Engineer: The surface this nanobody covers is a largely helical face of the ArnR1-like winged helix-turn-helix domain-containing protein from Clostridium homopropionicum.

The target sequence is: MVTELFLNEIYNRISYLAYLYENRTSSINYDKNRISVFNFNLLIKKGYIEVYEDNENKLVTITEKGIEFILSHIEDFKKVS

The starting nanobody is: QVQLVESGGGSVQAGGSLRLSCAASGYTSGILLMGWFRQAPGKEREGVAALRTDTGRTYYADSVKGRFTVSLDNAKNTVYLQMNSLKPEDTALYYCAALAQPDDDSDSLTLTLYWGQGTQVTVSA

Here is the predicted structure of the unmutated complex.
Amino acid sequence: MVTELFLNEIYNRISYLAYLYENRTSSINYDKNRISVFNFNLLIKKGYIEVYEDNENKLVTITEKGIEFILSHIEDFKKVS
Amino acid sequence: QVQLVESGGGSVQAGGSLRLSCAASGYTSGILLMGWFRQAPGKEREGVAALRTDTGRTYYADSVKGRFTVSLDNAKNTVYLQMNSLKPEDTALYYCAALAQPDDDSDSLTLTLYWGQGTQVTVSA
Repeated sequence: MVTELFLNEIYNRISYLAYLYENRTSSINYDKNRISVFNFNLLIKKGYIEVYEDNENKLVTITEKGIEFILSHIEDFKKVS
Repeated sequence: QVQLVESGGGSVQAGGSLRLSCAASGYTSGILLMGWFRQAPGKEREGVAALRTDTGRTYYADSVKGRFTVSLDNAKNTVYLQMNSLKPEDTALYYCAALAQPDDDSDSLTLTLYWGQGTQVTVSA
């Protein structure tokens, strides 16, 4: 449990960005169960994702920077799986 | 670079108490988790207790629940482990751990795990 907590947070930003990339044609609401607020805010700050809020939605979109990151590492992702 | 310095280890008899401290120093843009791991001879390092700095939420290994308490002094960036009702099986080298974002604007998409040098806890029967 404690060890899993550390491991999940270490890779949380990469896992979330990959999820958004795979679903980049869909509208995705922010889900606090998929990424901690700490890591989510860092992705925004570093320019990997954008967020649009209205009264009922907090929609998340991967940016060009985020897409370029995933594409430049696509071979590494294939080899890991 | 985050540096972690543990203190408070020692020898006690079963049923005794110890309080470990871990002071974090050095530059970082944020620490998300602080906690404690331990390693007994011949065993793998295992997580003991952790605290999220943003929520204050605490997490414990089942083997220490109700006996150990993790806490944080935000002003000092210091995490504590209060260990009560100690058992011989708690004997181990205890390591402080911190998960932090280094102040690095490069394209690193992982948090960095920092370790202390460890402090020995020995519990006699």

How do they meet?

Analyst: The target's first helix presents Leu5, Phe6 and Ile10 alongside the charged Glu9 and Arg13, and a neighboring helix adds Phe38 and Leu42. The binder covers them with its three CDR loops and some framework. Numbering runs sequentially along each chain, with no antibody scheme. Every structure and outcome here is computed, and none is measured.

Engineer: What does L33P do to the starting binder?

Analyst: Predicted binding is much weaker. Binder Leu33, in CDR1, rests against target Leu5, Phe6 and Glu9, while the mutant has no reliable placement. Proline probably gives up hydrophobic reach and may distort the backbone. The start remains the running best.

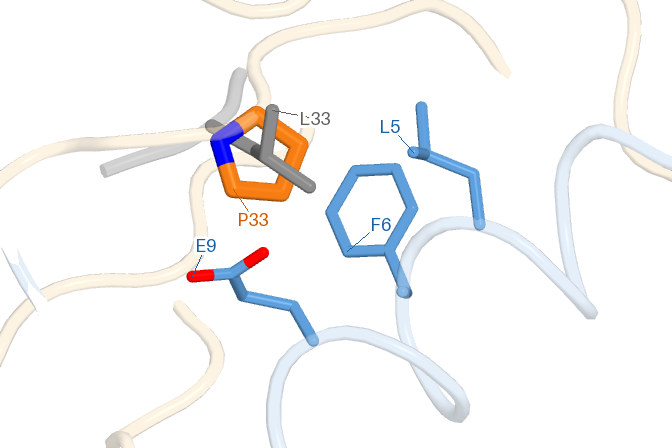
L33P is shown beside target Leu5, Phe6 and Glu9, with the old side chain gray, the new one orange and target residues blue. Here and below, any dashes link polar atoms that lie close in one sampled model; a bond that most other predictions lack is treated as absent in the text.

Engineer: And L32W, one position earlier?

Analyst: Computed binding goes down. Binder Leu32 touches target Glu9 and Phe38, but with tryptophan the complex cannot be modelled with confidence. The large ring may not fit there, and the mutation is dropped.

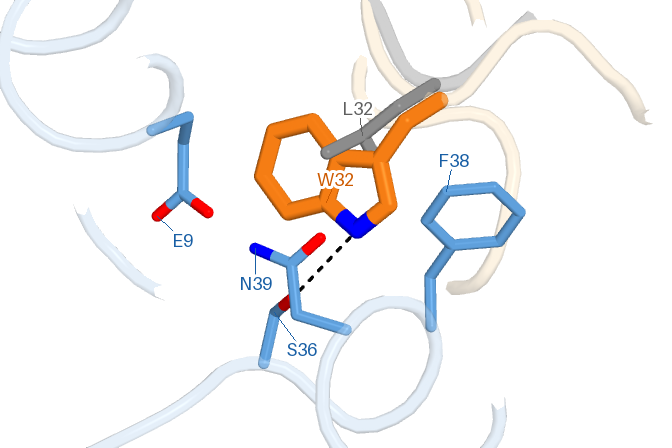
L32W is shown with target Glu9, Ser36, Phe38 and Asn39.

Engineer: What about L32P?

Analyst: Predicted binding is stronger, making this the running best. Binder Pro32 keeps the contact with target Phe38 and leaves Glu9. Binder Ser29 now reaches Phe38 and binder Leu111 reaches Glu9, though binder Ala50 loses target Phe6. A compact residue may let the loops settle more comfortably.

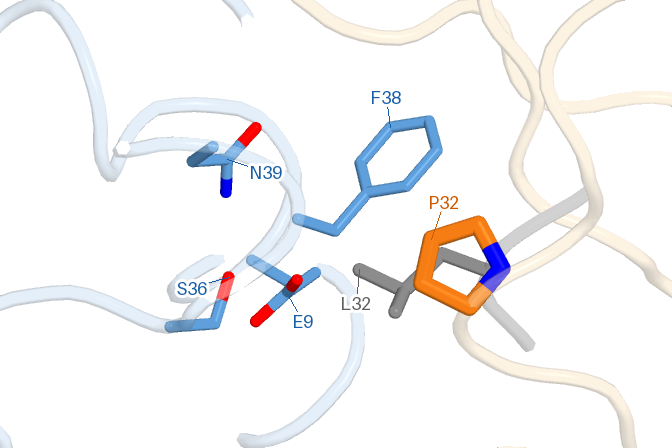
L32P is shown with target Glu9, Ser36, Phe38 and Asn39.

Engineer: With Pro32 in place, how does L111I fare?

Analyst: Computed binding goes down sharply, so leucine stays. Binder Leu111, in CDR3, touches target Glu9 and Phe38 and makes a backbone-to-backbone hydrogen bond with Ile10. Isoleucine leans on Ile10 and Arg13 without that bond, and binder Thr110 loses target Ile10 and Tyr11. Branching close to the backbone may push this stretch out of position.

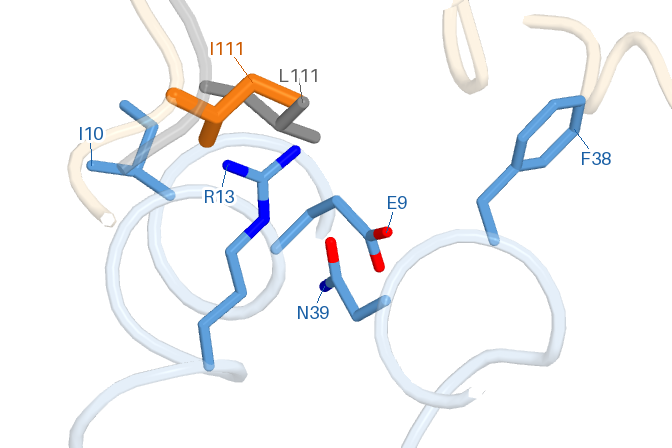
L111I is shown with target Glu9, Ile10, Arg13, Phe38 and Asn39.

Engineer: What happens with S29F+L111T?

Analyst: The pair makes predicted binding far weaker and is discarded. In CDR1, binder Phe29 lies against target Leu42 and Lys45, whereas serine touches Phe38. Binder Thr111 holds no lasting contact, and its neighbor Thr110 again loses target Ile10 and Tyr11. That echoes L111I, but either mutation could contribute.

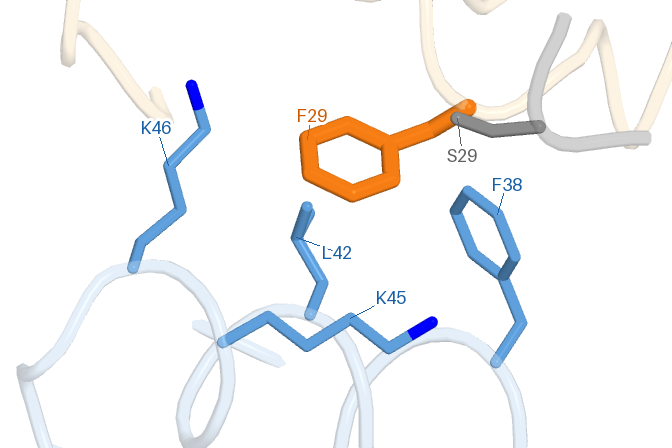
S29F is shown with target Phe38, Leu42, Lys45 and Lys46.

Engineer: And Y59F+D107F?

Analyst: Computed binding goes down, and neither is kept. Binder position 59, in CDR2, touches target Leu5 with either ring. In CDR3, Phe107 trades the aspartate's salt bridge to target Lys65 for contacts with Arg13, Leu42, Lys46, Tyr48 and Phe69. Binder Ser106 loses its backbone hydrogen bond to Lys46, and binder Leu109 leaves Tyr48. The new packing may not repay those losses, though the missing tyrosine hydroxyl could also matter.

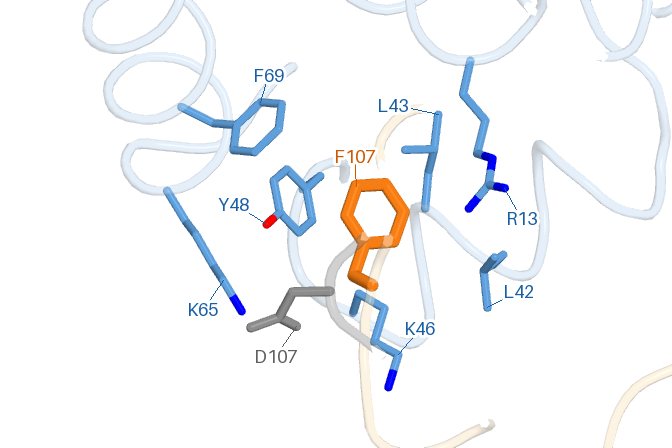
D107F is shown with target Arg13, Leu42, Lys46, Tyr48, Lys65 and Phe69.

Engineer: What does Q101V do?

Analyst: It leaves predicted binding much weaker. Binder Gln101, in CDR3, hydrogen-bonds to target Arg13 and touches Leu42, whereas the valine mutant finds no dependable pose. Valine's side chain offers arginine no polar partner, which is a plausible cause. The Pro32 design remains the running best.

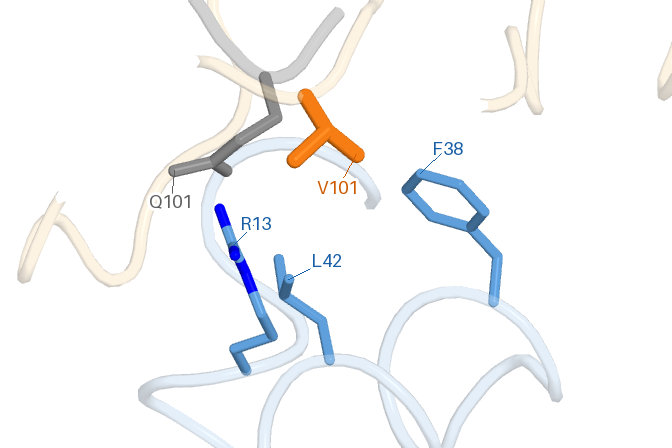
Q101V is shown with target Arg13, Phe38 and Leu42.

Engineer: How about P32D+T55D?

Analyst: Computed binding goes up, and both mutations enter the running best. Binder Asp32 keeps the contact with target Phe38, touches Glu9 and adds hydrogen bonds to Ser36 and Asn39, which may offset the like charge of Glu9. Position 55, in CDR2, has no persistent contact before or after. Binder Gly47 gains a backbone hydrogen bond to target Thr3, binder Asp54 bonds to the backbone of target Val37, and binder Ala50 regains Phe6, while a few packing contacts lapse. The credit belongs to the pair, since neither mutation appears alone.

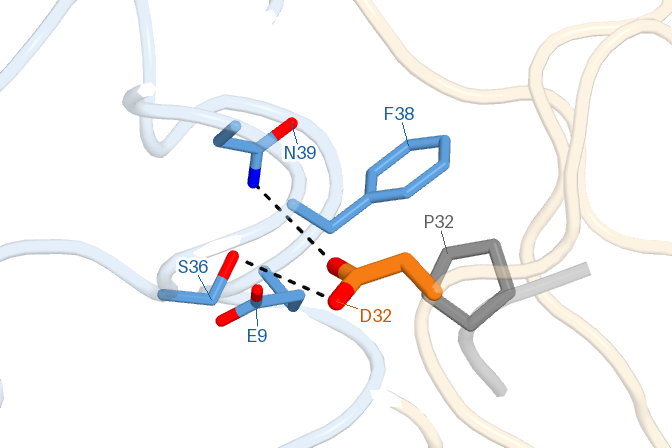
P32D is shown with target Glu9, Ser36, Phe38 and Asn39.

Engineer: On that background, what does G30V do?

Analyst: Predicted binding is weaker, so glycine stays. Binder Gly30, in CDR1, only grazes target Phe38, while valine sits against it and binder Leu111 regains target Glu9. Those contacts don't explain the decline. The loop may need glycine's flexibility.

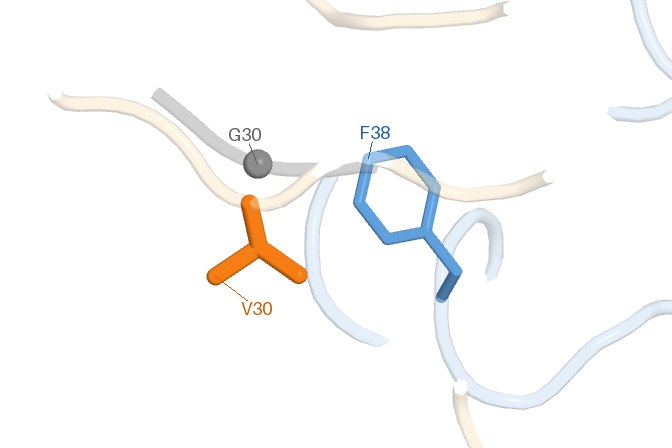
G30V is shown with target Phe38.

Engineer: And L99F?

Analyst: There is a large drop in computed binding, and the mutation is set aside. Binder Leu99, in CDR3, nestles against target Phe6, Glu9 and Ile10. With phenylalanine, no trustworthy arrangement emerges. The space probably suits leucine's shape better than a broad, rigid ring.

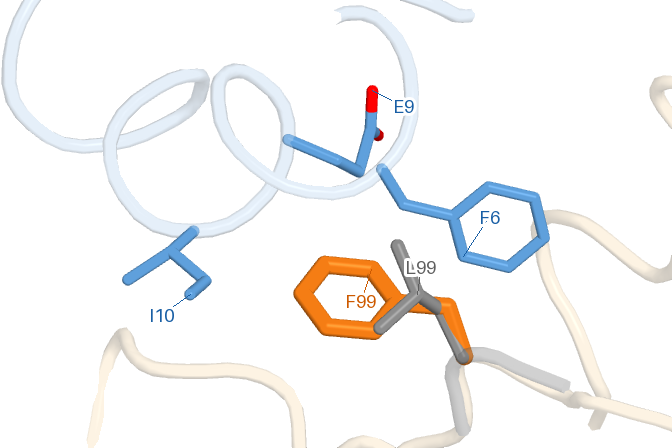
L99F is shown with target Phe6, Glu9 and Ile10.

Engineer: What comes of A97D+Q101E?

Analyst: Predicted binding is weaker, leaving the running best unchanged. Binder Glu101 forms salt bridges with target Arg13 and Lys46, replacing glutamine's hydrogen bond to Arg13 and contacts with Phe38 and Leu42. Binder Asp97, in CDR3, touches target Phe6 as alanine does, but puts a charge against a hydrophobic ring. The hydrogen bonds from binder Gly47 and Asp54 also disappear. Burying Asp97 could outweigh the salt bridges, but the two effects cannot be separated.

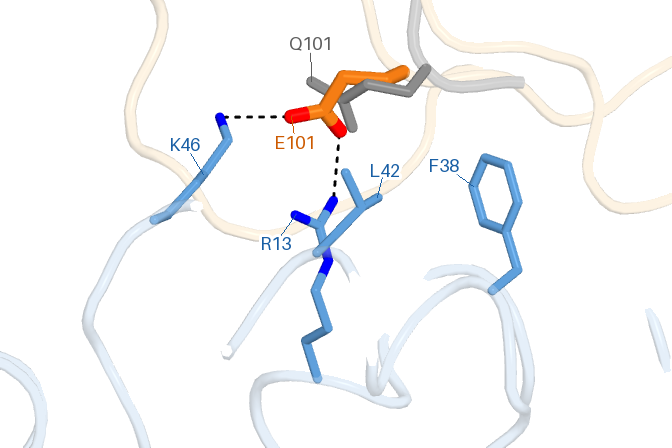
Q101E is shown with target Arg13, Phe38, Leu42 and Lys46.

Engineer: What about L111F?

Analyst: Computed binding goes down steeply, and leucine is retained. Binder Leu111 has its backbone bond to target Ile10 and its contact with Phe38, while the mutant's placement is uncertain. With isoleucine and phenylalanine both faring poorly, shape seems to matter here beyond hydrophobicity.

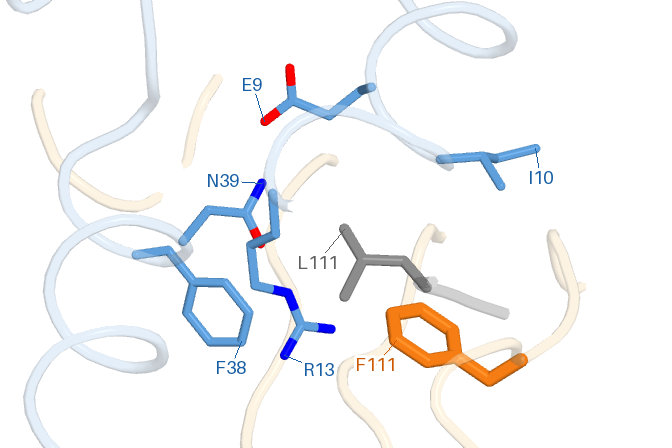
L111F, laid onto the earlier design's pose, is shown with target Glu9, Ile10, Arg13, Phe38 and Asn39.

Engineer: And Q101D?

Analyst: This mutant has stronger predicted binding and becomes the running best. Binder Asp101 turns the hydrogen bond with target Arg13 into a salt bridge, giving up Phe38 and Leu42. Binder Asp104 loses its links to target Lys45 and Lys46, and binder Thr110 leaves Ile10. A short acid paired with Arg13 appears to be worth more than those contacts.

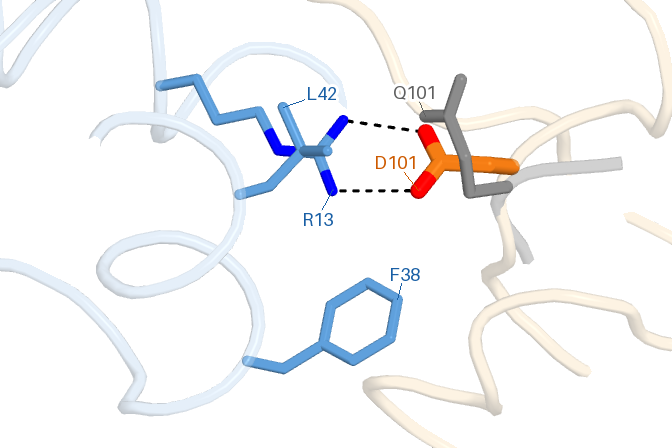
Q101D is shown with target Arg13, Phe38 and Leu42.

Engineer: With Asp101 carried forward, what does D32E do?

Analyst: Predicted binding is far weaker, so aspartate stays. Binder Glu32 still touches target Phe38 and sits near the like charge of Glu9, but lacks the hydrogen bonds to Ser36 and Asn39. Binder Arg57 also loses its bond to target Asn33, although binder Asp101 gains a salt bridge to Lys46. The longer side chain probably overshoots its partners, leaving the repulsion uncompensated.

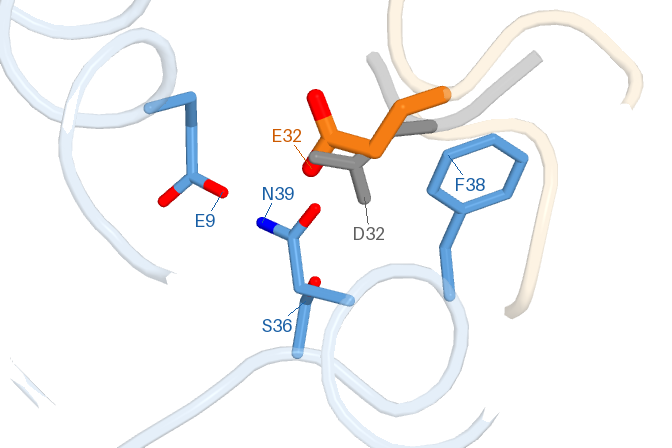
D32E is shown with target Glu9, Ser36, Phe38 and Asn39.

Engineer: How does I31S fare?

Analyst: Computed binding goes down by a wide margin, and the mutation is dropped. Binder position 31, in CDR1, merely brushes target Phe38 with either side chain. Binder Arg57 loses its bond to target Asn33, while binder Asp101 and Asp104 gain salt bridges to Lys46 and Lys45. These shifts hardly account for so large a fall. Isoleucine may support the loop's own shape.

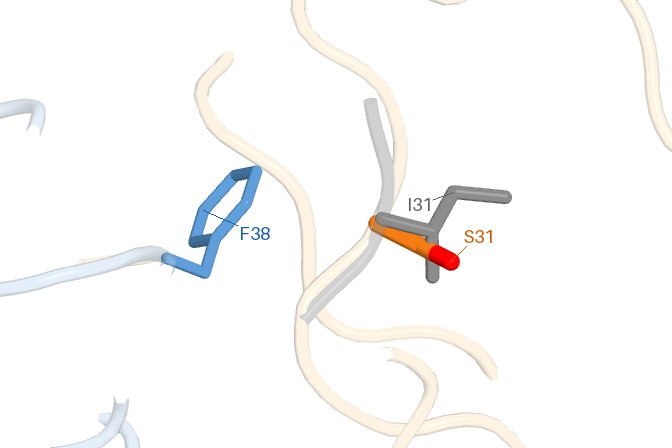
I31S is shown with target Phe38.

Engineer: What about D101N?

Analyst: Much weaker predicted binding follows, and Asp101 stays. Binder Asn101 touches target Leu42 but loses the salt bridge to Arg13. The hydrogen bonds from binder Asp32 and Gly47 go too, despite new polar contacts from binder Asp54 and Asp107. Asparagine is nearly the same size as aspartate, which points to the charge as the important feature.

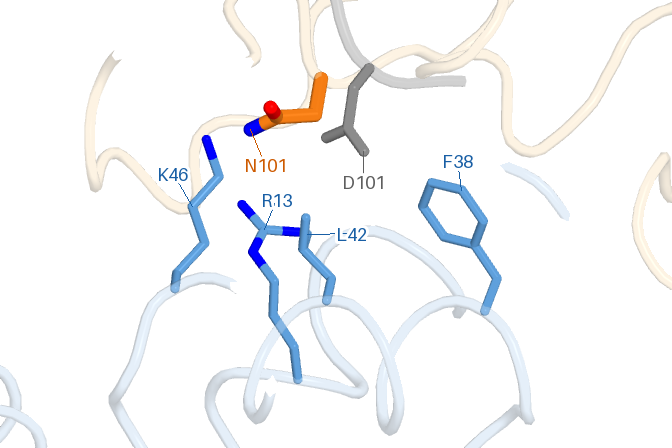
D101N is shown with target Arg13, Phe38, Leu42 and Lys46.

Engineer: And D32L+D54F?

Analyst: Computed binding goes down heavily, and neither is kept. The pair removes the side chain of binder Asp32, which bonds to target Ser36 and Asn39, and that of binder Asp54 in CDR2, which bonds to the backbone of Val37. The mutant yields no convincing pose. Hydrophobic side chains cannot replace those bonds, though the share of each mutation is unknown.

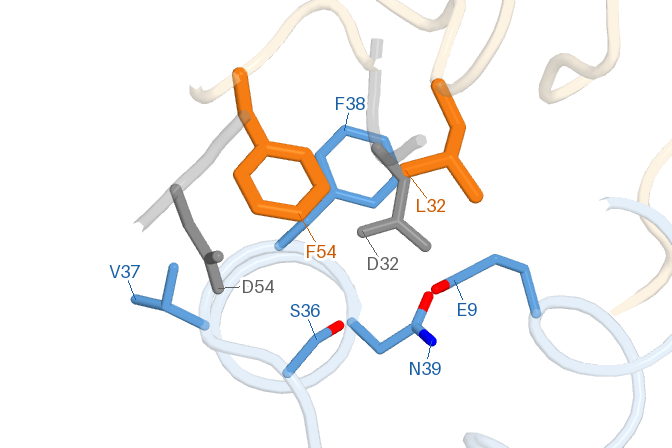
D32L+D54F is shown with target Glu9, Ser36, Val37, Phe38 and Asn39.

Engineer: Which design comes out best overall?

Analyst: The one carrying L32D+T55D+Q101D relative to the start. Its predicted binding is far stronger than the starting binder's, and its interface is modelled with confidence.

Its sequence is: QVQLVESGGGSVQAGGSLRLSCAASGYTSGIDLMGWFRQAPGKEREGVAALRTDDGRTYYADSVKGRFTVSLDNAKNTVYLQMNSLKPEDTALYYCAALADPDDDSDSLTLTLYWGQGTQVTVSA

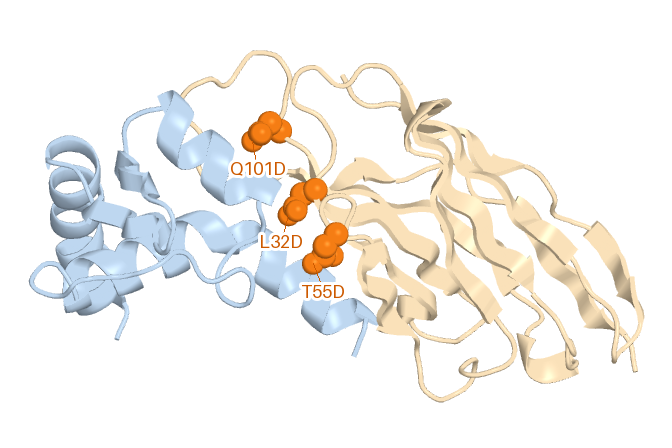
The final complex is shown with the target pale blue, the binder pale orange and the side chains that differ from the start as orange spheres.

Engineer: So what does this target want from a binder?

Analyst: The predictions favor a closely fitted hydrophobic center with short acidic side chains around it. Binder Leu33, Phe37, Ala50, Tyr59, Ala97, Leu99 and Leu113 cover the patch around target Leu5, Phe6 and Ile10, and binder Arg52 pairs with target Glu9. In CDR3, Leu111 makes the backbone bond to target Ile10, while Leu109 reaches target Ile14, Tyr48 and Phe69.

Among the polar contacts, they favor aspartate at binder position 101, facing target Arg13, and at position 32, where it reaches target Ser36 and Asn39. Binder Asp54 bonds to the backbone of target Val37. Asp55 comes along with Asp32 and has no demonstrated role of its own.

They disfavor proline at binder position 33, large rings at 32, 99 and 111, isoleucine at 111, glutamate at 32, and valine or asparagine at 101. They also favor keeping binder Gly30 and Ile31, however little those touch the target. Extra contacts alone do not reliably improve predicted binding here, and side-chain length, shape and charge appear to count for more.